Biochemist: The target is NdhS, subunit S of Thermosynechococcus NADH dehydrogenase: MASDLIITILPGMTVKVTNPNDTYYQFQGIVQRVTDGKVAVLFEGGNWDKLVTFQASELEPVVSTPKKKAQAKK

The starting antibody Fv, numbered sequentially along each chain, is: VH: QVQLVQSGAEVKKPGASVKVSCKASGYTFTSSLIHWVRQAPGQGLEWMGYIFPVGGETNYHQNFKDRVTMTRDTSISTAYMELSRLRSDDTAVYYCARVDLETDRQNIMDPWGQGTTVTVSS VL: DIVMSQSPSSLSASVGDRVTITCKSSQSISFKDFGENELAWYQQKPGKSPKLLIYWADKLESGVPDRFSGSGSGTDFTLTISSLQPEDFATYYCQQVLKRYTFGQGTKLEIK

Folding the sequences together gives this model.
């Protein structure tokens, strides 16, 4: 209930499918729309694209590895 | 009032780069996407990509992804679009446009900047 | 990319005329889960940036005169100006926002 607020997925973000039973499991895509816990994700390949709707709980935002940590090792 | 104010006109030679700025005011800069759209003389509108100002994440149209870099400086509420290896067919007016993430009008571009004319000629 | 085709490319009309501009997408842009149709219409006057008129195919933007209306679904969309005014001289663009962003080629409206 309150943990549903940690769903911070917004249009424009890159997300990865975390449902292991989904056809798109581990694919990354761009969030196109978000309404009522439904998230439309656009997946693209070389000559194809697909718009698929997920529940927000089936997705996680893709975040870059912290650059500060990598720079500190030099 | 929400405004996007762009940098002034540029004249460039083929092979050069151009960097256009877009300063936002009248809203919280990190609550919206900034899109870039160009318009060649006498032609239609062509979407180039966007930047998400919070993390600096970008999404480029594949026609531009090898030549375009979109950045931002959140401390001055300004987005930038840099296009490299310019050709004569890159001559266009370049617009920035806002997509508000806090309303039900996701993906709708409003408002637009005034445009920046970039002329590429030998 | 979804291709958006507008017609006509240009037209001339008189003040008071009813004007219809069409926009056709290469694939359906109806998205039942989120909204009816993922389409916007813009007006662009010479030397100015585009101005939003219609979103979600048929919703009028605040401050836009109600002589402007949008209709259509799936692949076929129409912008209508019910009684053309002198200030409506402009180029009109449709845009799909279902899969990224694609604009129509534009329709230039000239007023006689």
């Amino acid at each position: 209930m309150a943990s549903d607020l940690i769903i911070t997925i917004l249009p424009g973000m890159t997300v990865k499918v975390t449902n292991p039973n989904d056809t798109y499991y581990q694919f990354q895509g761009i969030v196109q729309r978000v309404t009522d816990g439904k998230v439309a994700v656009l997946f693209e390949g070389g000559n194809w694209d697909k718009l698929v709707t997920f529940q927000a709980s089936e997705l996680e935002p893709v975040v870059s590895t912290p650059k500060k940590k990598a720079q500190a090792k030099k | 009032q929400v405004q996007l104010v762009q940098s002034g006109a540029e004249v460039k030679k083929p092979g050069a780069s151009v960097k256009v700025s877009c300063k936002a005011s009248g809203y919280t800069f990190t609550s919206s996407l900034i899109h870039w759209v160009r318009q060649a003389p006498g032609q239609g509108l062509e979407w180039m990509g966007y930047i998400f100002p919070v993390g600096g994440e970008t999404n480029y149209h594949q026609n531009f992804k090898d030549r375009v870099t979109m950045t931002r400086d959140t401390s001055i509420s300004t987005a930038y679009m840099e296009l490299s290896r310019l050709r004569s067919d890159d001559t266009a007016v370049y617009y920035c446009a806002r997509v508000d993430l806090e309303t039900d009008r996701q993906n709708i571009m409003d408002p637009w900047g005034q445009g920046t004319t970039v002329t590429v000629s030998s | 990319d979804i291709v958006m085709s507008q017609s006509p490319s240009s037209l001339s009309a008189s003040v008071g005329d009813r004007v219809t501009i069409t926009c056709k997408s290469s694939q359906s842009i109806s998205f039942k889960d989120f909204g009816e149709n993922e389409l916007a219409w813009y007006q662009q006057k010479p030397g100015k940036s585009p101005k939003l008129l219609i979103y979600w195919a048929d919703k009028l933007e605040s401050g836009v005169p109600d002589r402007f209306s949008g209709s259509g679904s799936g692949t076929d969309f129409t912008l209508t100006i019910s009684s053309l005014q002198p200030e409506d001289f402009a180029t009109y663009y449709c845009q799909q926002v279902l899969k990224r962003y694609t604009f129509g080629q534009g329709t230039k409206l000239e007023i006689k």

Structural biologist: Every structure and binding outcome we discuss is a computational prediction, not a measurement.

Biochemist: Using H: and L: for the heavy and light chains, and no prefix for the target, is H:Q106W predicted to bind worse than the start?

Structural biologist: Yes, worse. In CDR-H3, glutamine rests against P11 and hydrogen-bonds to the V34 backbone. The tryptophan design cannot be placed reliably, so losing that bond is only a plausible explanation.

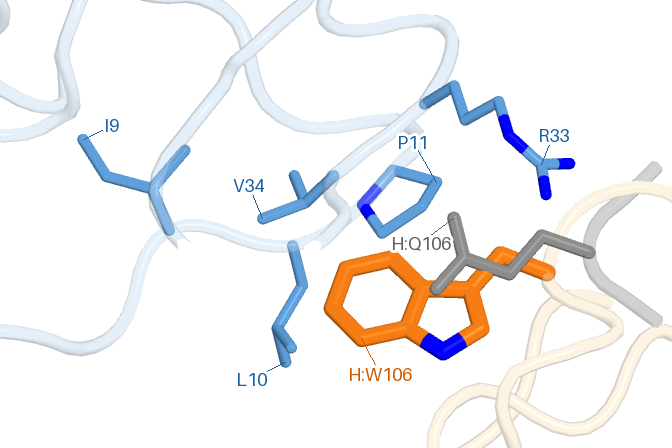
H:Q106W near P11 and V34, with the old side chain gray, the new one orange and target residues blue. These views use one predicted model apiece and draw its polar contacts as dashes; the discussion ignores those that don't recur across predictions.

Biochemist: Is L:R100H an improvement?

Structural biologist: No, predicted binding is on par. The CDR-L3 arginine forms a salt bridge with E44. Histidine stays against E44 and hydrogen-bonds to it, which may compensate. The start remains the running best.

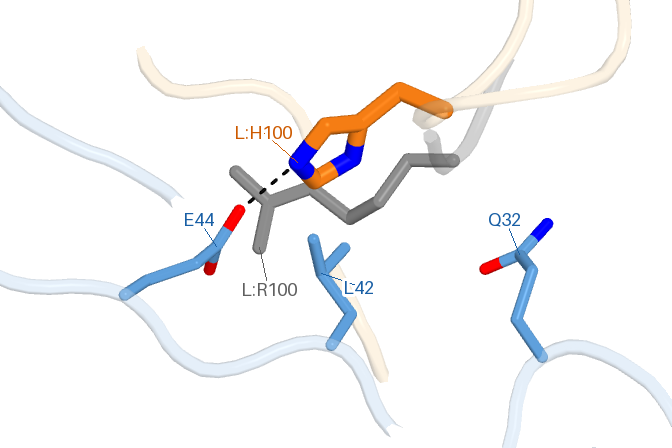
L:R100H with target Q32, L42 and E44.

Biochemist: Is binding worse or better with L:K99I?

Structural biologist: Better in the prediction, making this the running best. The CDR-L3 lysine lies against L42, D49 and L51. Isoleucine keeps those contacts and probably suits the two leucines better. The lysine's salt bridge to D49 goes, but L:R100 forms one instead. Elsewhere, H:N107 shifts from the Q32 backbone to R33, while L:F34 loses contact with V34 and L:W56 with R33.

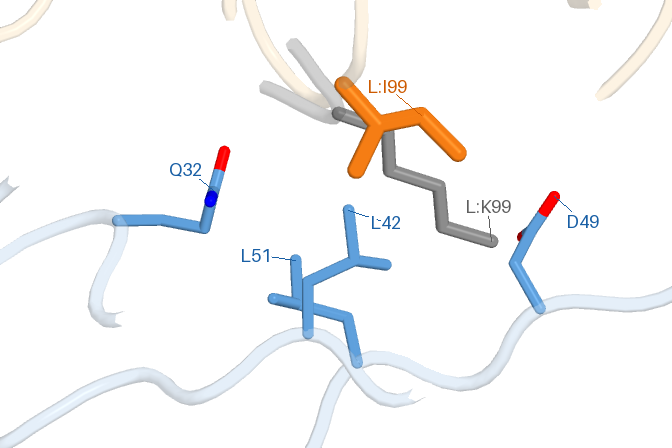
L:K99I with target L42, D49 and L51.

Biochemist: Is adding H:F52D with L:F34L worth pursuing?

Structural biologist: No, it is expected to bind worse. H:F52 in CDR-H2 touches L10 and M13, whereas aspartate finds no stable partner. In CDR-L1, leucine keeps the contacts of L:F34 with R33, T35 and K38 but loses A40. A charge may be unwelcome beside the hydrophobic L10 and M13, though the two effects cannot be separated.

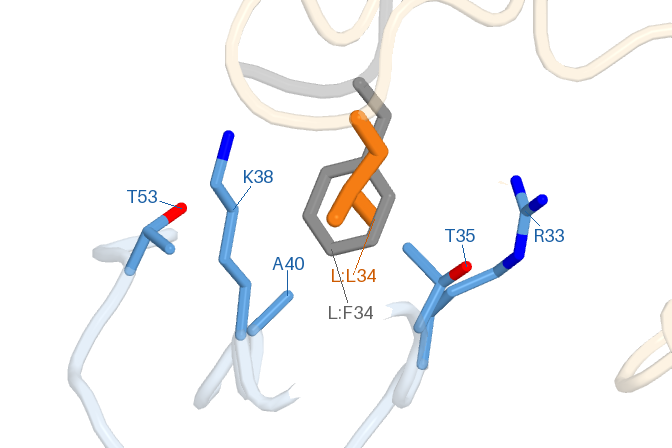
L:F34L with target R33, T35, K38 and A40.

Biochemist: Does the antibody bind better with H:F52I and H:Q106W?

Structural biologist: No, far worse by prediction. The original residues reach L10, M13, P11 and V34, but this design's pose is too uncertain to say what survives. H:Q106W has already hurt on its own, making it a likely contributor.

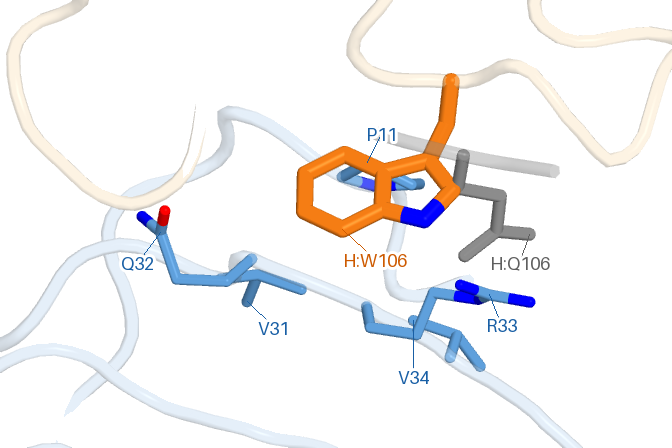
H:Q106W with target P11, Q32, R33 and V34.

Biochemist: Is H:F52V with L:F34E worse than the running best?

Structural biologist: No, it is modelled as equivalent, and neither is kept. Valine touches G12 instead of L10 and M13. Glutamate gives up the ring's packing from R33 to A40, and neighboring L:D33 loses its backbone hydrogen bond to K38. The contacts don't explain why this costs so little.

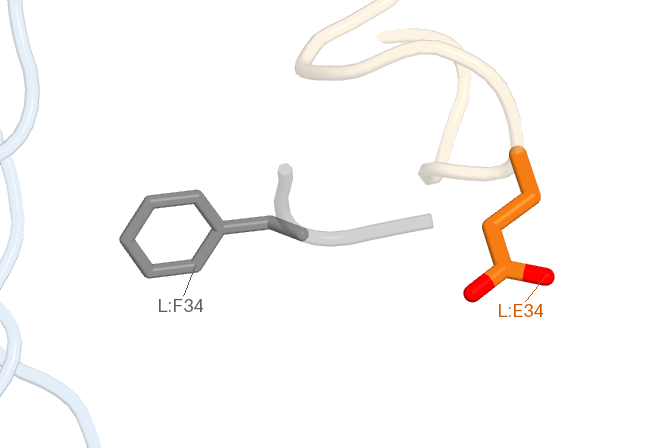
L:F34E, with the old binder laid onto the new pose and no target residue close enough to draw.

Biochemist: Does H:Q106I improve on the running best?

Structural biologist: No, it is a large predicted step backward, with no trustworthy pose. Isoleucine is much smaller than tryptophan, so bulk alone seems an unlikely cause. Its side chain cannot reproduce glutamine's hydrogen bond to the V34 backbone.

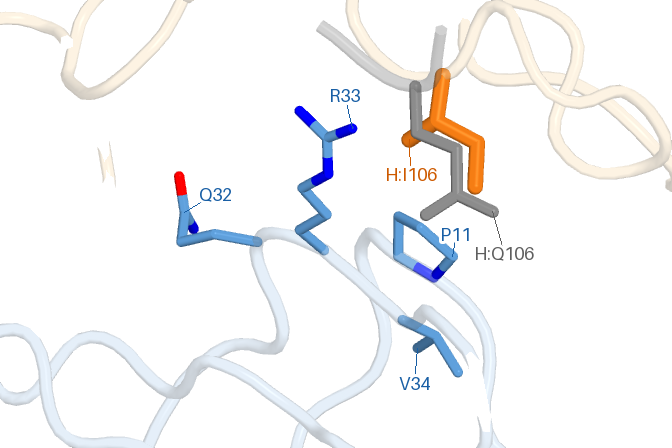
H:Q106I with target P11, Q32, R33 and V34.

Biochemist: Is binding worse or better with H:E57F and H:Q106W?

Structural biologist: Far worse, as computed. H:E57 in CDR-H2 hydrogen-bonds to the T14 backbone, so this design replaces two side chains that grip the target's main chain. Its new contacts are uncertain, and the share due to H:E57F is unknown.

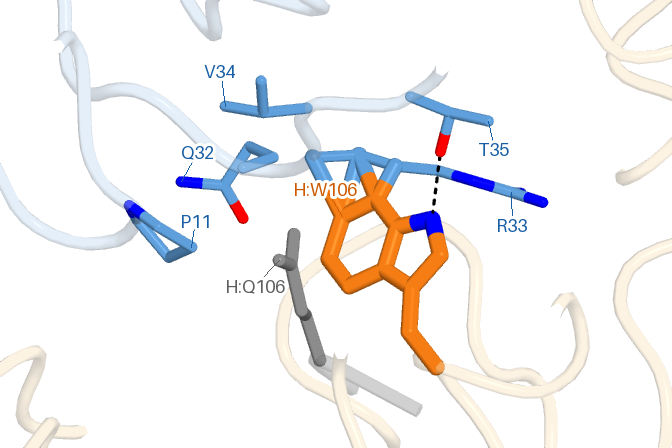
H:Q106W with target P11, R33, V34 and T35.

Biochemist: Is L:Y101I worth pursuing?

Structural biologist: No, predicted binding is worse. This CDR-L3 tyrosine only grazes Q32, and isoleucine makes no lasting contact. The heavy chain even gains packing against G12 and L10, so the contacts offer little explanation. Tyrosine might help support the loop.

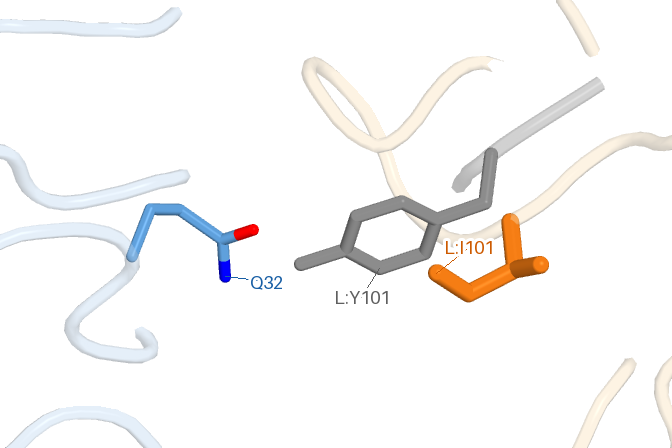
L:Y101I with target Q32.

Biochemist: Does the antibody bind better with H:N107E?

Structural biologist: No, it is modelled as worse. Both side chains lie against R33 from CDR-H3, but glutamate forms no salt bridge despite the opposite charges. L:W56 regains R33 and L:L98 adds a backbone hydrogen bond to Q32, which leaves the decline unexplained.

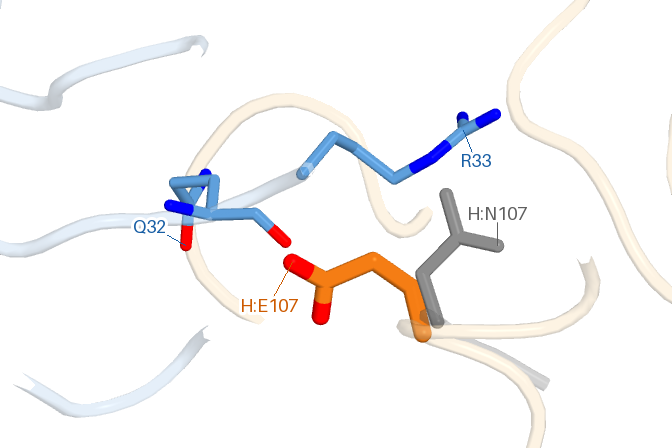
H:N107E with target Q32 and R33.

Biochemist: Is H:Q106M worse than the running best?

Structural biologist: Yes, far worse in the prediction, and no dependable pose emerges. Methionine resembles glutamine in size and flexibility but lacks its amide, which strengthens the inference that the bond to the V34 backbone matters.

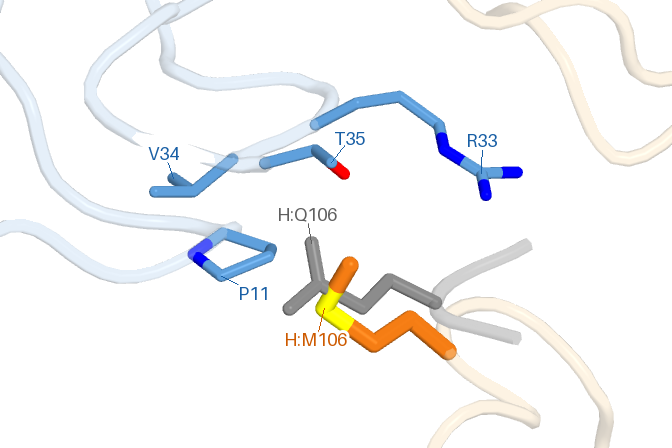
H:Q106M with target P11, R33, V34 and T35.

Biochemist: Is H:G55N with L:E36T an improvement?

Structural biologist: Yes, a predicted improvement, and both join the running best. In CDR-H2, asparagine reaches T65, where glycine has no consistent contact. In CDR-L1, threonine replaces a salt bridge to R33 with a hydrogen bond, while H:N107 loses touch with R33. The added packing or reduced crowding of negative charge in CDR-L1 might help, but neither substitution can take the credit alone.

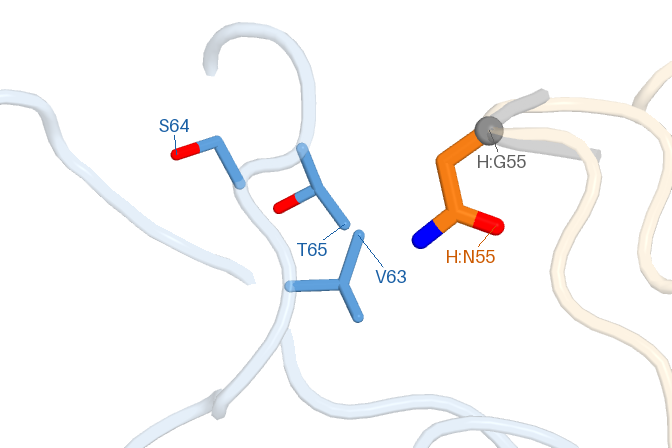
H:G55N with target V63, S64 and T65, the old binder laid onto the new pose.

Biochemist: Is binding worse or better with L:F34D?

Structural biologist: Neither; predicted binding is about the same, so phenylalanine stays. Aspartate trades packing against R33, T35, K38 and A40 for a salt bridge to R33. L:D33 loses its bond to K38, while H:Y50 and H:N107 gain bonds to the G12 and Q32 backbones. These changes may roughly cancel.

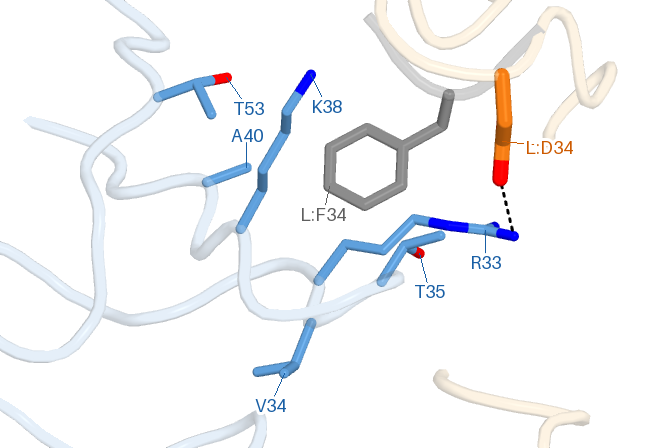
L:F34D with target R33, T35, K38 and A40.

Biochemist: Is L:F34Y with L:I99W worth pursuing?

Structural biologist: No, it is expected to bind worse. Tyrosine adds hydrogen bonds to the R33 and K38 backbones but loses A40, and L:T36 loses its bond to R33. Tryptophan covers L42, D49 and L51, where isoleucine in the running best touches just L42. Added contacts need not mean a better fit, and either substitution could be responsible.

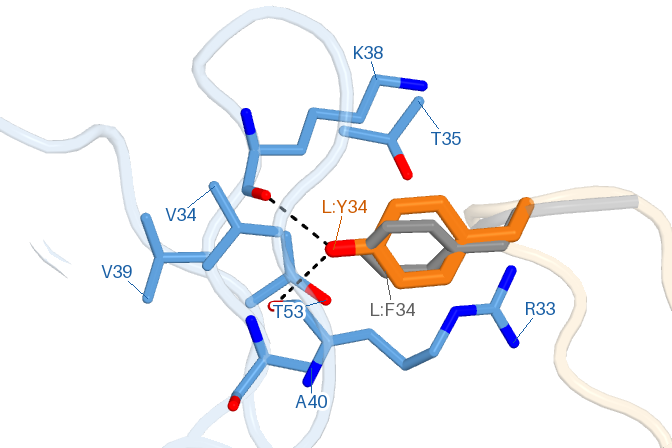
L:F34Y with target R33, T35, K38 and A40.

Biochemist: Does the antibody bind better with H:F52L?

Structural biologist: Yes, better as modelled, and it becomes the running best. Leucine keeps the contact with M13 and gives up L10. No new contact explains the gain, though a smaller hydrophobic side chain may sit more comfortably there.

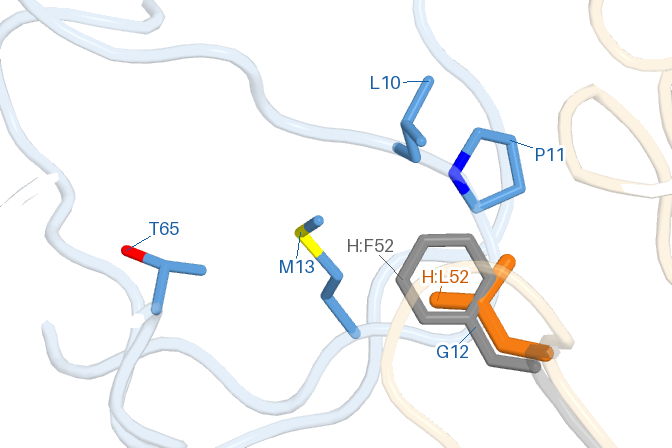
H:F52L with target L10, G12 and M13.

Biochemist: Is H:L52Y with H:D104T worse than the running best?

Structural biologist: Yes, predicted binding is far worse. Tyrosine keeps M13 and regains L10, and H:L33 picks up G12. In CDR-H3, aspartate brushes R33 and T35, and threonine only R33. Restoring a ring may undo leucine's advantage, or losing aspartate may disturb the loop, but this pair cannot tell us which.

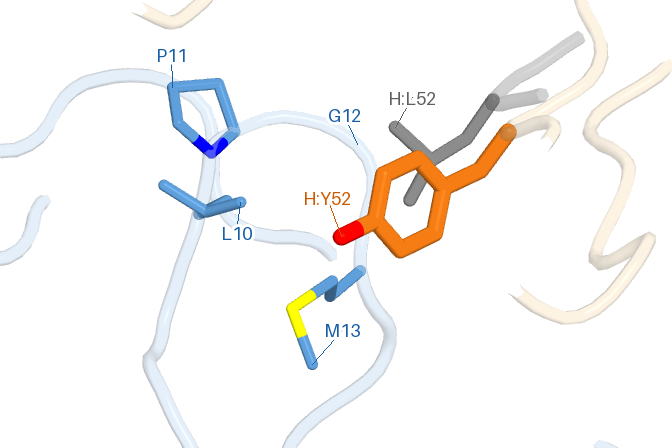
H:L52Y with target L10, P11, G12 and M13.

Biochemist: Which design is best overall?

Structural biologist: The one carrying L:K99I, H:G55N, L:E36T and H:F52L. It is predicted to bind far better than the start, with a confidently modelled interface: VH: QVQLVQSGAEVKKPGASVKVSCKASGYTFTSSLIHWVRQAPGQGLEWMGYILPVNGETNYHQNFKDRVTMTRDTSISTAYMELSRLRSDDTAVYYCARVDLETDRQNIMDPWGQGTTVTVSS VL: DIVMSQSPSSLSASVGDRVTITCKSSQSISFKDFGTNELAWYQQKPGKSPKLLIYWADKLESGVPDRFSGSGSGTDFTLTISSLQPEDFATYYCQQVLIRYTFGQGTKLEIK

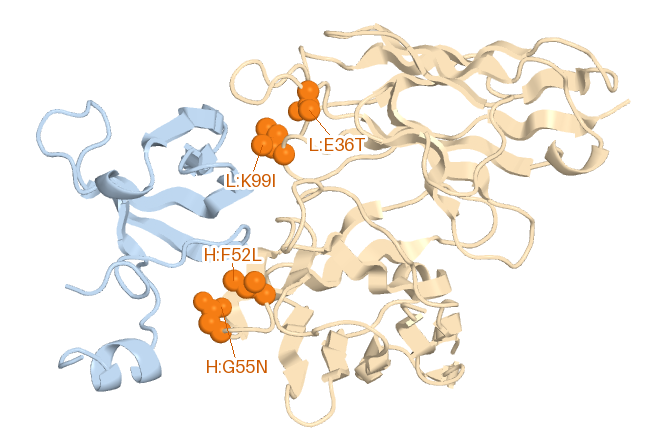
The final complex, with the target pale blue, the binder pale orange and side chains that differ from the start as orange spheres.

Biochemist: What does this target want from a binder?

Structural biologist: The predictions most clearly favor glutamine at H:106, against P11 and bonded to the V34 backbone. They also favor medium-sized aliphatic side chains on the hydrophobic patches: leucine at H:52 against M13, and isoleucine at L:99 against L42.

Around these, the best design supplies polar partners. L:R100 pairs with E44 and D49, L:E38 and L:T36 hold R33, and H:E57 bonds to T14. Asparagine at H:55 and threonine at L:36 are supported only as a pair. L:F34 packs broadly, yet aspartate serves about as well.

The predictions argue against hydrophobic replacements at H:106, glutamate at H:107 and isoleucine at L:101. Aspartate or tyrosine at H:52 and tryptophan at L:99 also look unfavorable, though that evidence comes only from paired substitutions.